# A nanobody against ribosomal protein bL21c

The starting design was a 122-residue nanobody that sat with all three CDR loops against its target, the large ribosomal subunit protein bL21c of Cyanidium caldarium.

Target sequence: MTNYAIVKASGRQLWFEPGKYYNINYVHANPGDKIIFYKVLLLKNTNSLLIGKPFVEKVEVHATILQHLKDKKITVFKMQAKKGTKKKKGYKTVLTKIKINCIHNHKK

Starting design: AVQLQASGGGFVQPGGSLRLSCAASGFTFDSLGTNWFRQAPGKEREFVSEIREITGLIYYADSVKGRFTISRDNSKNTVYLQMNSLRAEDTATYYCAKNDADIYVVGTYDYWGQGTQVTVSS

Folding the sequences together gives this model.
């Protein structure tokens, strides 16, 4: 069974497993920088499941920034009043590729 | 506007005590952590203590462990640094710093308070 943590970041819930790579919303930092996710909603270990209230105490997820990536345009439909008018908007986003180094659990 | 106010510095004899305060206002819903740093003239800024409010983790530099205690008053959005058994080498300008982002970039701090001078001398 693979250990994992669910974190809240940038208004989203993200599922992180140690040693794995993820593309997340842009983080204003440089490749090689270390980052920490503090808002851990849930931690699953081989023998335990910790559920936050709303966040699990004494648990952090550590990661390293690898690079920034351009993403494809995302089309957003915006409804205008009850007259049914639709408007399309295109957005360019930058993603940040990270590696999850470890999930630290300091609970004793 | 986001503001940090560090206060509580002063002149004290060796063995004495001071309590520093870092009062925060204008922050968003969550604070990731509060750090205390100090800098003596001619020296690099050094880490003193950190409280990570969301996870409840507390850290101290080895040079102050056992003498300094960091704490938080949630009702006043204020972090304290109780400094006991002060020594001459604790003489420095003390700074508090905070992050309020969802993701902490190690070694970076979004907001800094003005420094408060602590002088330990006979």
């Amino acid at each position: 069974m693979t250990n994992y943590a669910i974190v809240k970041a940038s208004g989203r819930q993200l599922w992180f497993e140690p040693g794995k790579y993820y593309n997340i919303n842009y983080v204003h930092a440089n490749p090689g920088d270390k980052i920490i996710f503090y808002k851990v909603l849930l931690l699953k270990n081989t023998n335990s499941l910790l559920i936050g209230k709303p966040f699990v105490e004494k648990v952090e997820v550590h990661a390293t920034i690898l690079q920034h990536l351009k993403d494809k345009k995302i089309t957003v439909f915006k409804m205008q009043a009850k007259k049914g008018t639709k408007k399309k908007k295109g957005y360019k986003t930058v993603l940040t590729k990270i590696k999850i180094n470890c999930i630290h659990n300091h609970k004793k | 506007a986001v503001q940090l106010q560090a206060s509580g510095g002063g002149f004290v004899q060796p063995g004495g005590s001071l309590r520093l305060s870092c009062a925060a206002s204008g922050f968003t819903f969550d604070s990731l952590g509060t750090n205390w740093f100090r800098q003596a003239p001619g020296k690099e800024r050094e880490f003193v203590s950190e409280i990570r409010e969301i996870t409840g983790l507390i850290y101290y530099a080895d040079s102050v462990k056992g003498r300094f205690t960091i704490s938080r008053d949630n009702s006043k959005n204020t972090v304290y640094l109780q400094m006991n058994s002060l020594r001459a080498e604790d003489t420095a300008t003390y700074y508090c710093a905070k992050n309020d982002a969802d993701i902490y970039v190690v070694g970076t701090y979004d907001y800094w308070g003005q420094g408060t001078q602590v002088t330990v001398s006979s």

CDR3 paired backbone to backbone with the target's strand at Lys34 and Ile36, while CDR2 lay across target Tyr38, Lys58 and Glu60. The binder's Asp30 and Asp102 both formed salt bridges with target Lys39. Numbering is sequential along each chain, not an antibody scheme.

Nothing here was measured: the structures were modeled, and every verdict on binding is a prediction drawn from them. Each round changed the template, meaning the best binder so far.

## The CDR3 strand and its neighbors

Round 1 changed tyrosine 104 to phenylalanine and valine 105 to histidine. Tyr104 had rested on target Ile36 and Tyr38, and Val105 on Ala29 and Ile35. The predicted effect was negative. Phe104 kept the old contacts, but His105 lost Ala29, perhaps fitting poorly in a small nonpolar site. Target Tyr38 also lost contact with binder Arg52, while gaining a hydrogen bond to binder Ala101's backbone.

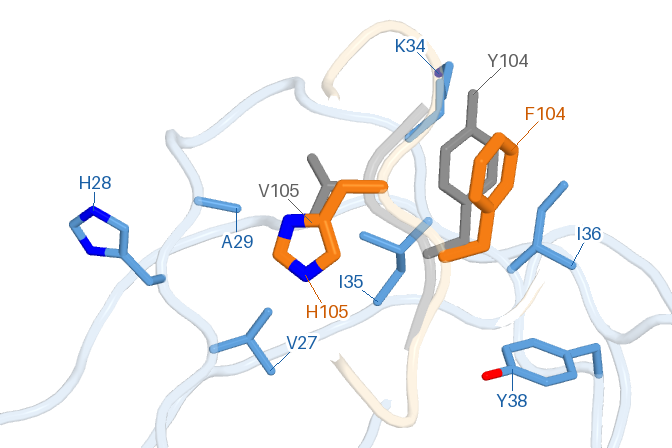
Tyrosine 104 to phenylalanine and valine 105 to histidine, old side chains gray and new ones orange, with target Ala29, Ile35, Ile36 and Tyr38 in blue. Dashes in these pictures mark polar contacts in a single prediction; the discussion ignores those that don't recur across predictions.

Round 2 took glycine 56 to tryptophan, leucine 57 to tryptophan and isoleucine 103 to methionine. Gly56's backbone had bonded to target Lys58; Leu57 had touched Lys58, Glu60 and His106; Ile103 had nestled against Ala9, Ile35 and Phe37. The trio was expected to reduce affinity. No reliable pose emerged, possibly because adjacent tryptophans crowded CDR2.

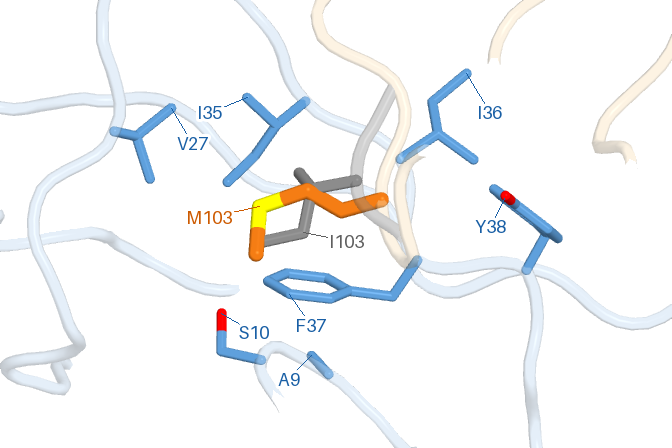
Isoleucine 103 to methionine, near target Ala9, Ile35 and Phe37.

In round 3, aspartate 30 to threonine altered a partner of target Lys39, and isoleucine 103 to aspartate altered the residue against target Ile35 and Phe37. The predicted effect was strongly negative, and the binder's placement became uncertain. Removing a salt bridge and putting charge on a nonpolar patch could both have been costly.

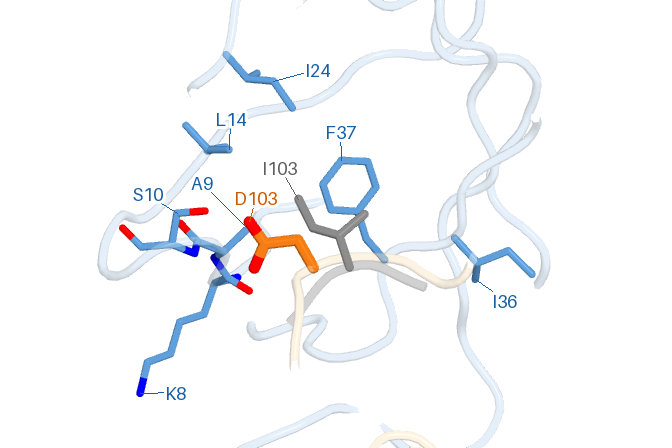
Isoleucine 103 to aspartate, laid onto the template's pose beside target Ala9 and Phe37.

Round 4 changed aspartate 30 to glutamine, arginine 52 to histidine and aspartate 102 to histidine. Both aspartates had paired with target Lys39, and Arg52 with Glu60. Predicted affinity fell sharply. The complex could not be modeled with confidence, plausibly because these largely neutral replacements could not sustain the salt bridges.

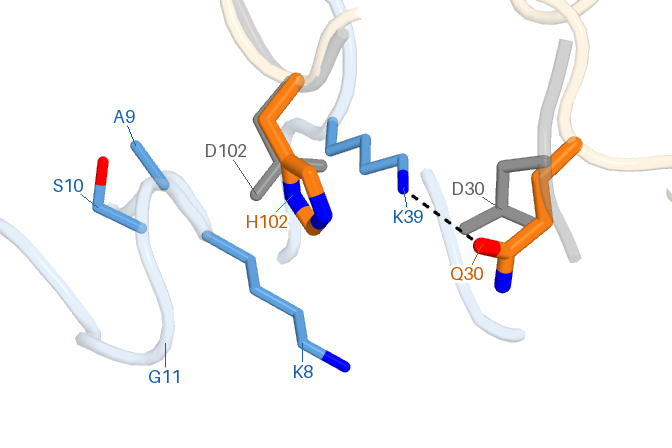
Aspartate 30 to glutamine and aspartate 102 to histidine, around target Ser10 and Lys39.

Round 5 tried isoleucine 103 to tyrosine and valine 105 to glutamine, where both originals had leaned on target Ile35. This was expected to reduce affinity greatly. There was no trustworthy pose, but a large ring and a polar amide may have been poor substitutes for compact hydrocarbons.

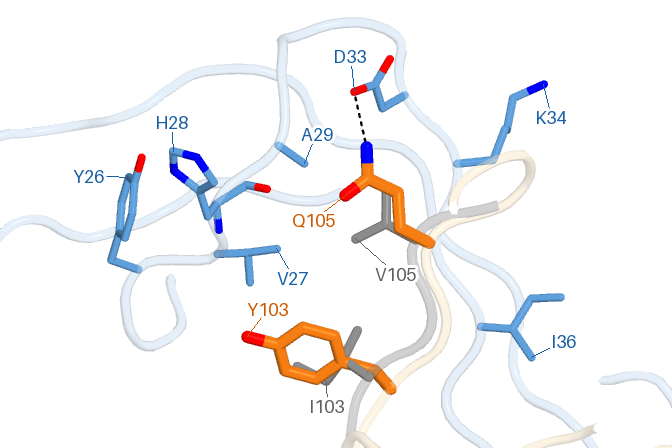
Isoleucine 103 to tyrosine and valine 105 to glutamine, with target Ala29, Lys34 and Ile36.

## Around the target's Tyr38 and Glu60

Round 6 changed arginine 52 to asparagine and tyrosine 59 to phenylalanine. Arg52 had bonded to target Tyr38 and Glu60, while Tyr59 had only grazed Glu60 and His106. The predicted effect was neutral, and the template stayed. Asn52 still touched Tyr38 and Phe59 brushed His106, suggesting that the lost salt bridge was dispensable.

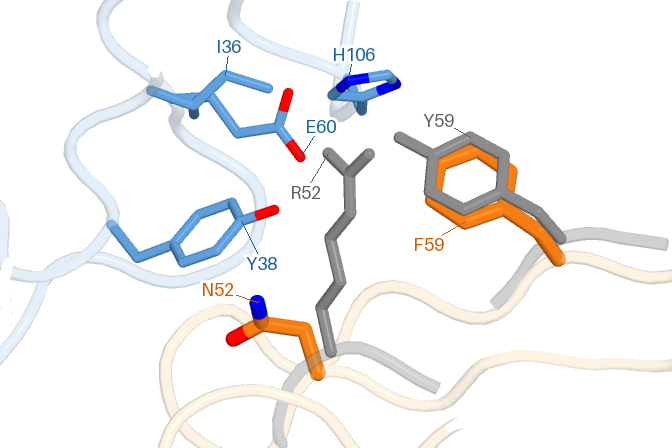
Arginine 52 to asparagine and tyrosine 59 to phenylalanine, near target Tyr38, Glu60 and His106.

Round 7 combined arginine 52 to histidine, beside target Tyr38 and Glu60, with isoleucine 103 to leucine, on target Ala9, Ile35 and Phe37. The prediction was strongly negative, with no dependable pose. Since position 52 had tolerated asparagine, the branching of Ile103 may have mattered, though histidine could also have been responsible.

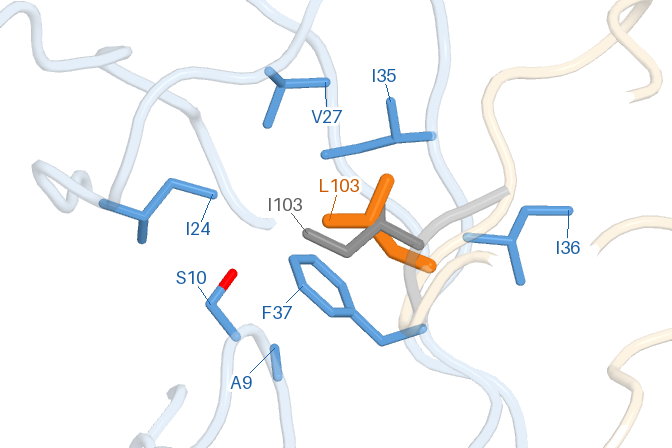
Isoleucine 103 to leucine, among target Ala9, Ile35 and Phe37.

Round 8 took isoleucine 54 to threonine, leucine 57 to tyrosine and tyrosine 59 to arginine. Ile54 had covered target Lys39 and Phe55, and the other two had met Glu60 and His106. The predicted effect was negative. Thr54 only skimmed target Tyr38, Tyr57 and Arg59 found no lasting partner, and binder Thr55 lost its backbone bond to target Lys58. CDR2 had apparently loosened.

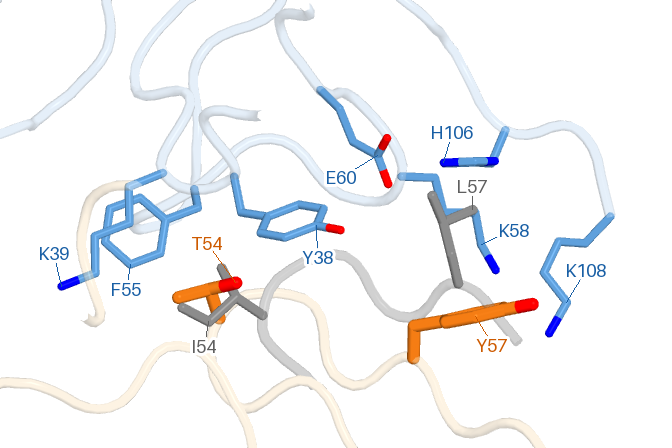
Isoleucine 54 to threonine and leucine 57 to tyrosine, with target Tyr38, Phe55 and Lys58.

Round 9 changed leucine 57 to arginine and tyrosine 104 to isoleucine. Leu57 had lain on target Lys58, Glu60 and His106, and Tyr104 on Ile36 and Tyr38. The pair was expected to reduce affinity. Arg57 gained hydrogen bonds to target His104 and His106, but Ile104 kept only its backbone bond, and binder Ile54 left target Lys39 and Phe55. New polar contacts seemingly did not repay the lost packing.

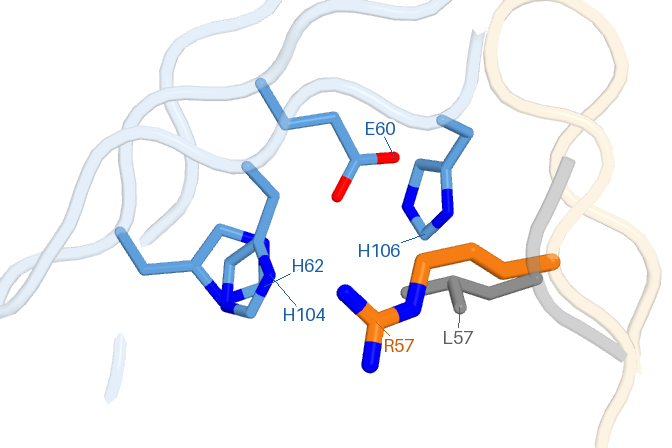
Leucine 57 to arginine near target His104 and His106, with the old binder laid onto the new pose.

## Along the target's Lys34 to Phe37

Round 10 changed isoleucine 103 to methionine and valine 105 to methionine, both neighbors of target Ile35. A large loss of affinity was predicted, and the pose was unresolved. Methionine is also nonpolar, so this surface probably cared about shape as well as hydrophobicity.

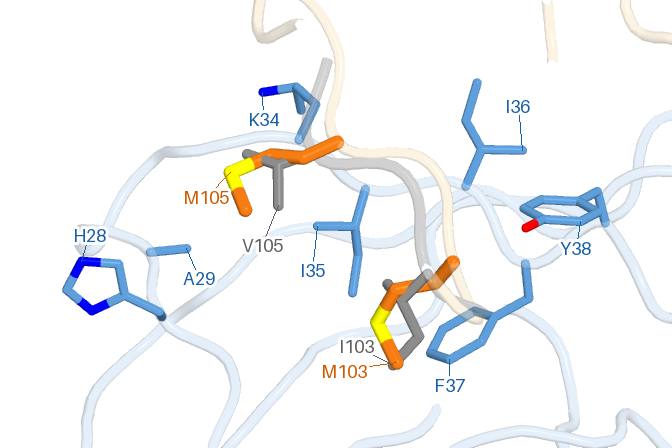
Isoleucine 103 and valine 105 to methionine, beside target Ala29, Ile35 and Phe37.

Round 11 brought aspartate 30 to glutamate, leucine 57 to asparagine and valine 106 to tryptophan. Asp30 had paired with target Lys39, Leu57 had reached Lys58, Glu60 and His106, and Val106 had covered Lys34 and Ile36. The predicted effect was negative. Without a credible pose, the contacts could not explain why.

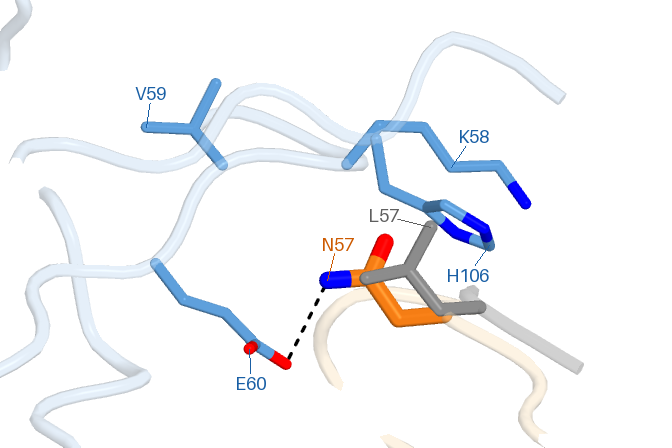
Leucine 57 to asparagine, near target Lys58, Glu60 and His106.

Round 12 paired tyrosine 59 to leucine, at the fringe of target Glu60 and His106, with valine 106 to tyrosine, over target Lys34 and Ile36. Affinity was expected to drop, and no firm placement was found. As in the previous round, an aromatic ring at 106 may have disturbed the strand pairing.

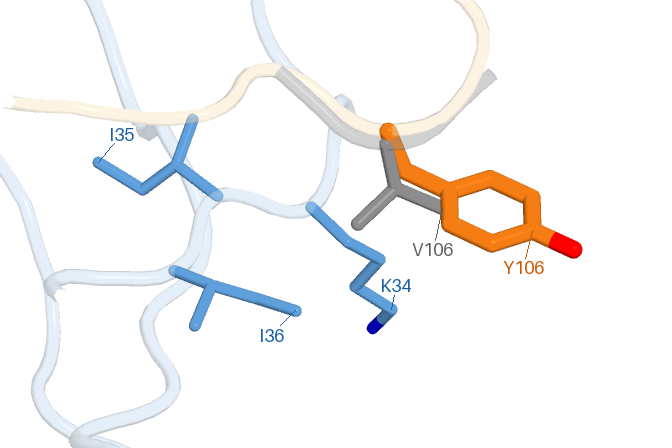
Valine 106 to tyrosine, alongside target Lys34 and Ile36.

Round 13 changed arginine 52 to valine, glycine 56 to glutamine and valine 105 to leucine. Arg52 had engaged target Tyr38 and Glu60, Gly56 had bonded to Lys58, and Val105 had touched Ala29 and Ile35. The prediction was negative, with the pose in doubt. Losing glycine's backbone freedom or enlarging position 105 might have contributed.

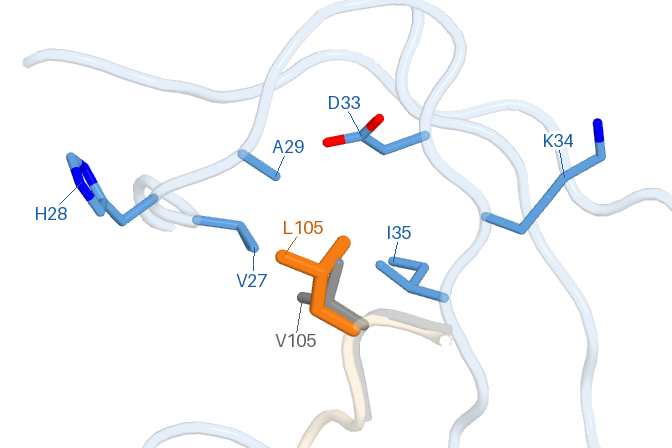
Valine 105 to leucine, near target Ala29 and Ile35.

## From the target's Phe55 to His106

Round 14, still on the starting design, took threonine 55 to serine and leucine 57 to phenylalanine. Thr55 had touched target Tyr38 and bonded to the Lys58 backbone; Leu57 had spanned Lys58, Glu60 and His106. The predicted effect was positive, and this became the template. Ser55 kept the backbone bond and added a hydrogen bond to Glu60, while Phe57 also reached target Val59 and His104. Either the hydroxyl's new partner or the broader ring could have helped.

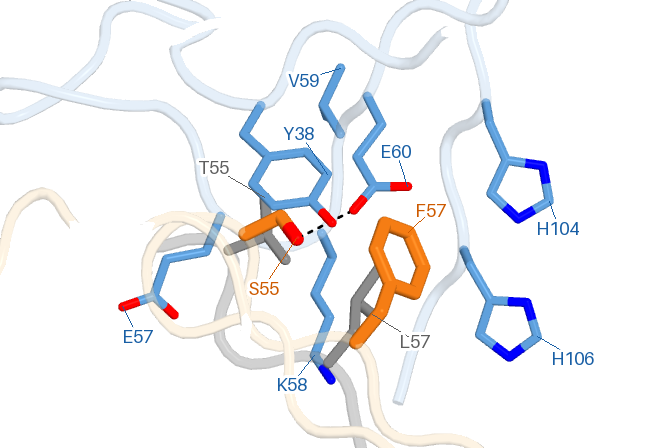
Threonine 55 to serine and leucine 57 to phenylalanine, with target Lys58, Glu60 and His106.

Round 15 tried isoleucine 54 to valine and threonine 108 to lysine. Ile54 had rested on target Tyr38, Lys39 and Phe55, and Thr108 had no regular partner. Predicted affinity was essentially unchanged, so the template stood. Val54 retained Tyr38 and Phe55, which perhaps sufficed, and Lys108 merely brushed target His28.

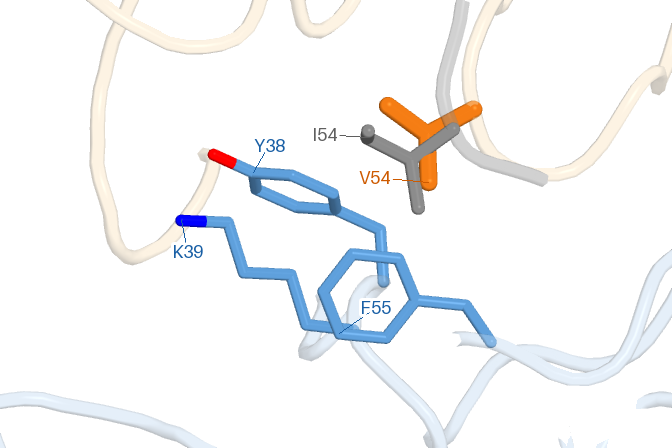
Isoleucine 54 to valine, beside target Tyr38, Lys39 and Phe55.

Round 16 changed leucine 32 to phenylalanine, isoleucine 54 to valine and serine 55 to threonine. Leu32 and Ile54 had shared target Tyr38, and Ser55 had bonded to Lys58 and Glu60. Together they were expected to enhance affinity, and all were carried forward. Phe32 covered target Ile36 as well as Tyr38, and Thr55 regained Tyr38 while keeping its bonds, although binder Phe57 lost target Val59. With Val54 apparently neutral earlier, fuller packing around Tyr38 was a plausible cause.

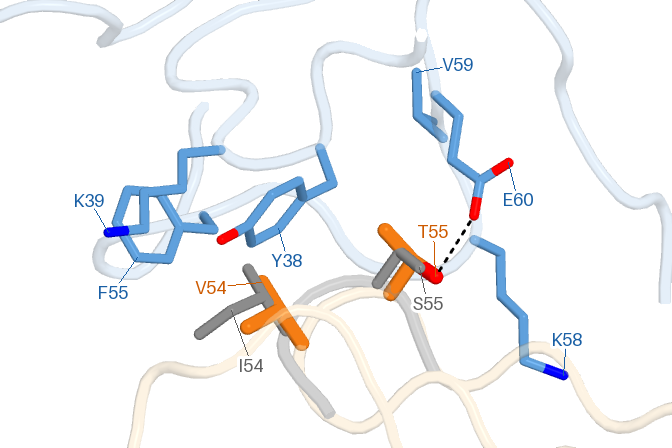
Isoleucine 54 to valine and serine 55 to threonine, near target Tyr38, Phe55 and Glu60.

Round 17 took valine 54 to proline and phenylalanine 57 to leucine. Val54 had touched target Tyr38 and Phe55, and Phe57 had touched Lys58, Glu60, His104 and His106. The predicted effect was strongly negative. Pro54 kept both partners, but Leu57 held only Glu60 and His106, and binder Phe32 lost target Ile36. Proline's rigid backbone may have strained the loop.

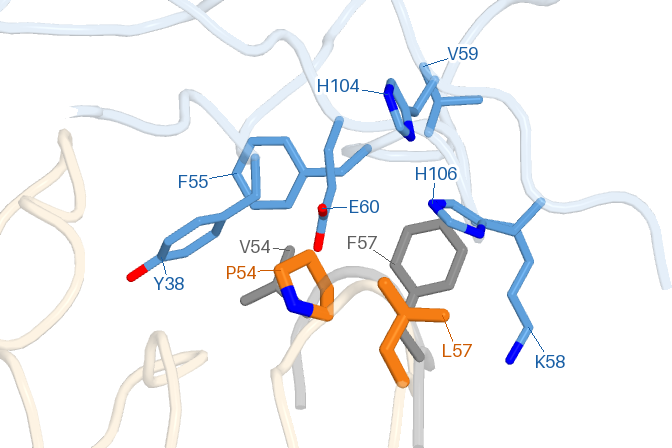
Valine 54 to proline and phenylalanine 57 to leucine, with target Tyr38, Phe55 and His106.

Round 18 combined phenylalanine 57 to leucine with alanine 101 to glycine. Phe57 had those same target partners, and Ala101's backbone had bonded to target Tyr38. The prediction was positive, and both changes were kept. Leu57 gave up target His104 and Gly101 preserved the bond, so these contacts did not explain the gain; glycine may have let CDR3 settle. The result also pointed to proline as the likelier problem in round 17.

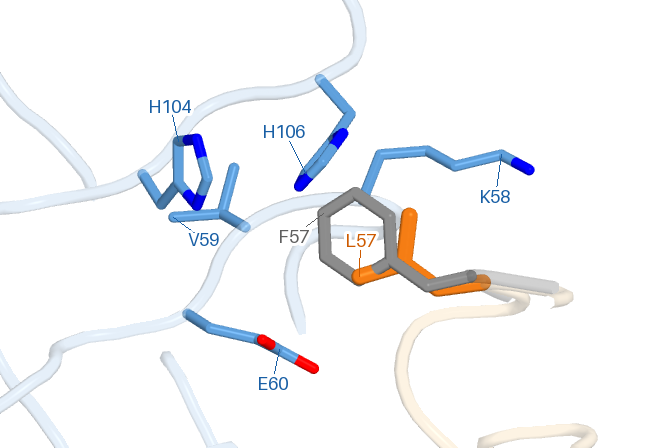
Phenylalanine 57 to leucine, near target Lys58, Glu60, His104 and His106.

## The whole interface

The design from round 18 was the best overall, with predicted binding far better than at the start. Its net changes were leucine 32 to phenylalanine, isoleucine 54 to valine and alanine 101 to glycine.

Final design: AVQLQASGGGFVQPGGSLRLSCAASGFTFDSFGTNWFRQAPGKEREFVSEIREVTGLIYYADSVKGRFTISRDNSKNTVYLQMNSLRAEDTATYYCAKNDGDIYVVGTYDYWGQGTQVTVSS

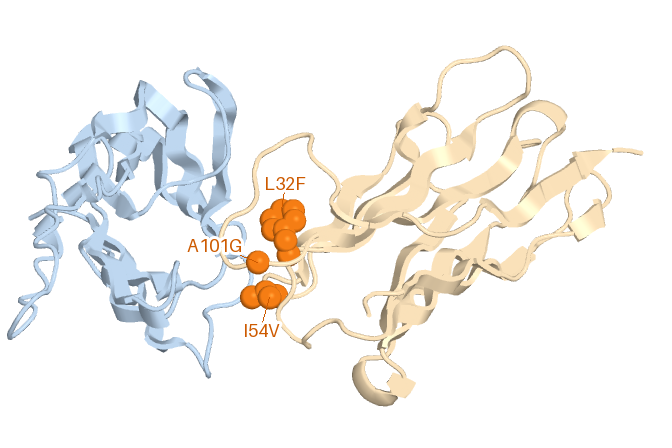
The final complex, target pale blue and binder pale orange, with side chains that differ from the start as orange spheres.

The predictions favored a CDR3 paired with the target's strand, carrying compact, branched Ile103, Val105 and Val106 and an aromatic Tyr104. They favored keeping Asp30 and Asp102 beside target Lys39, and surrounding target Tyr38 with an aromatic at binder position 32, a small hydrophobe at 54 and glycine at 101. In CDR2, a small hydroxyl residue at 55 and glycine at 56 held target Lys58 through their backbones, leucine or phenylalanine suited 57, and Arg52's salt bridge seemed optional.

Because changes always came in groups, these preferences remained inferences. The designs predicted to bind less well suggested what to avoid: replacing Ile103, enlarging 56, 105 or 106, removing the acids that met target Lys39, and placing polar side chains at 57 or proline at 54.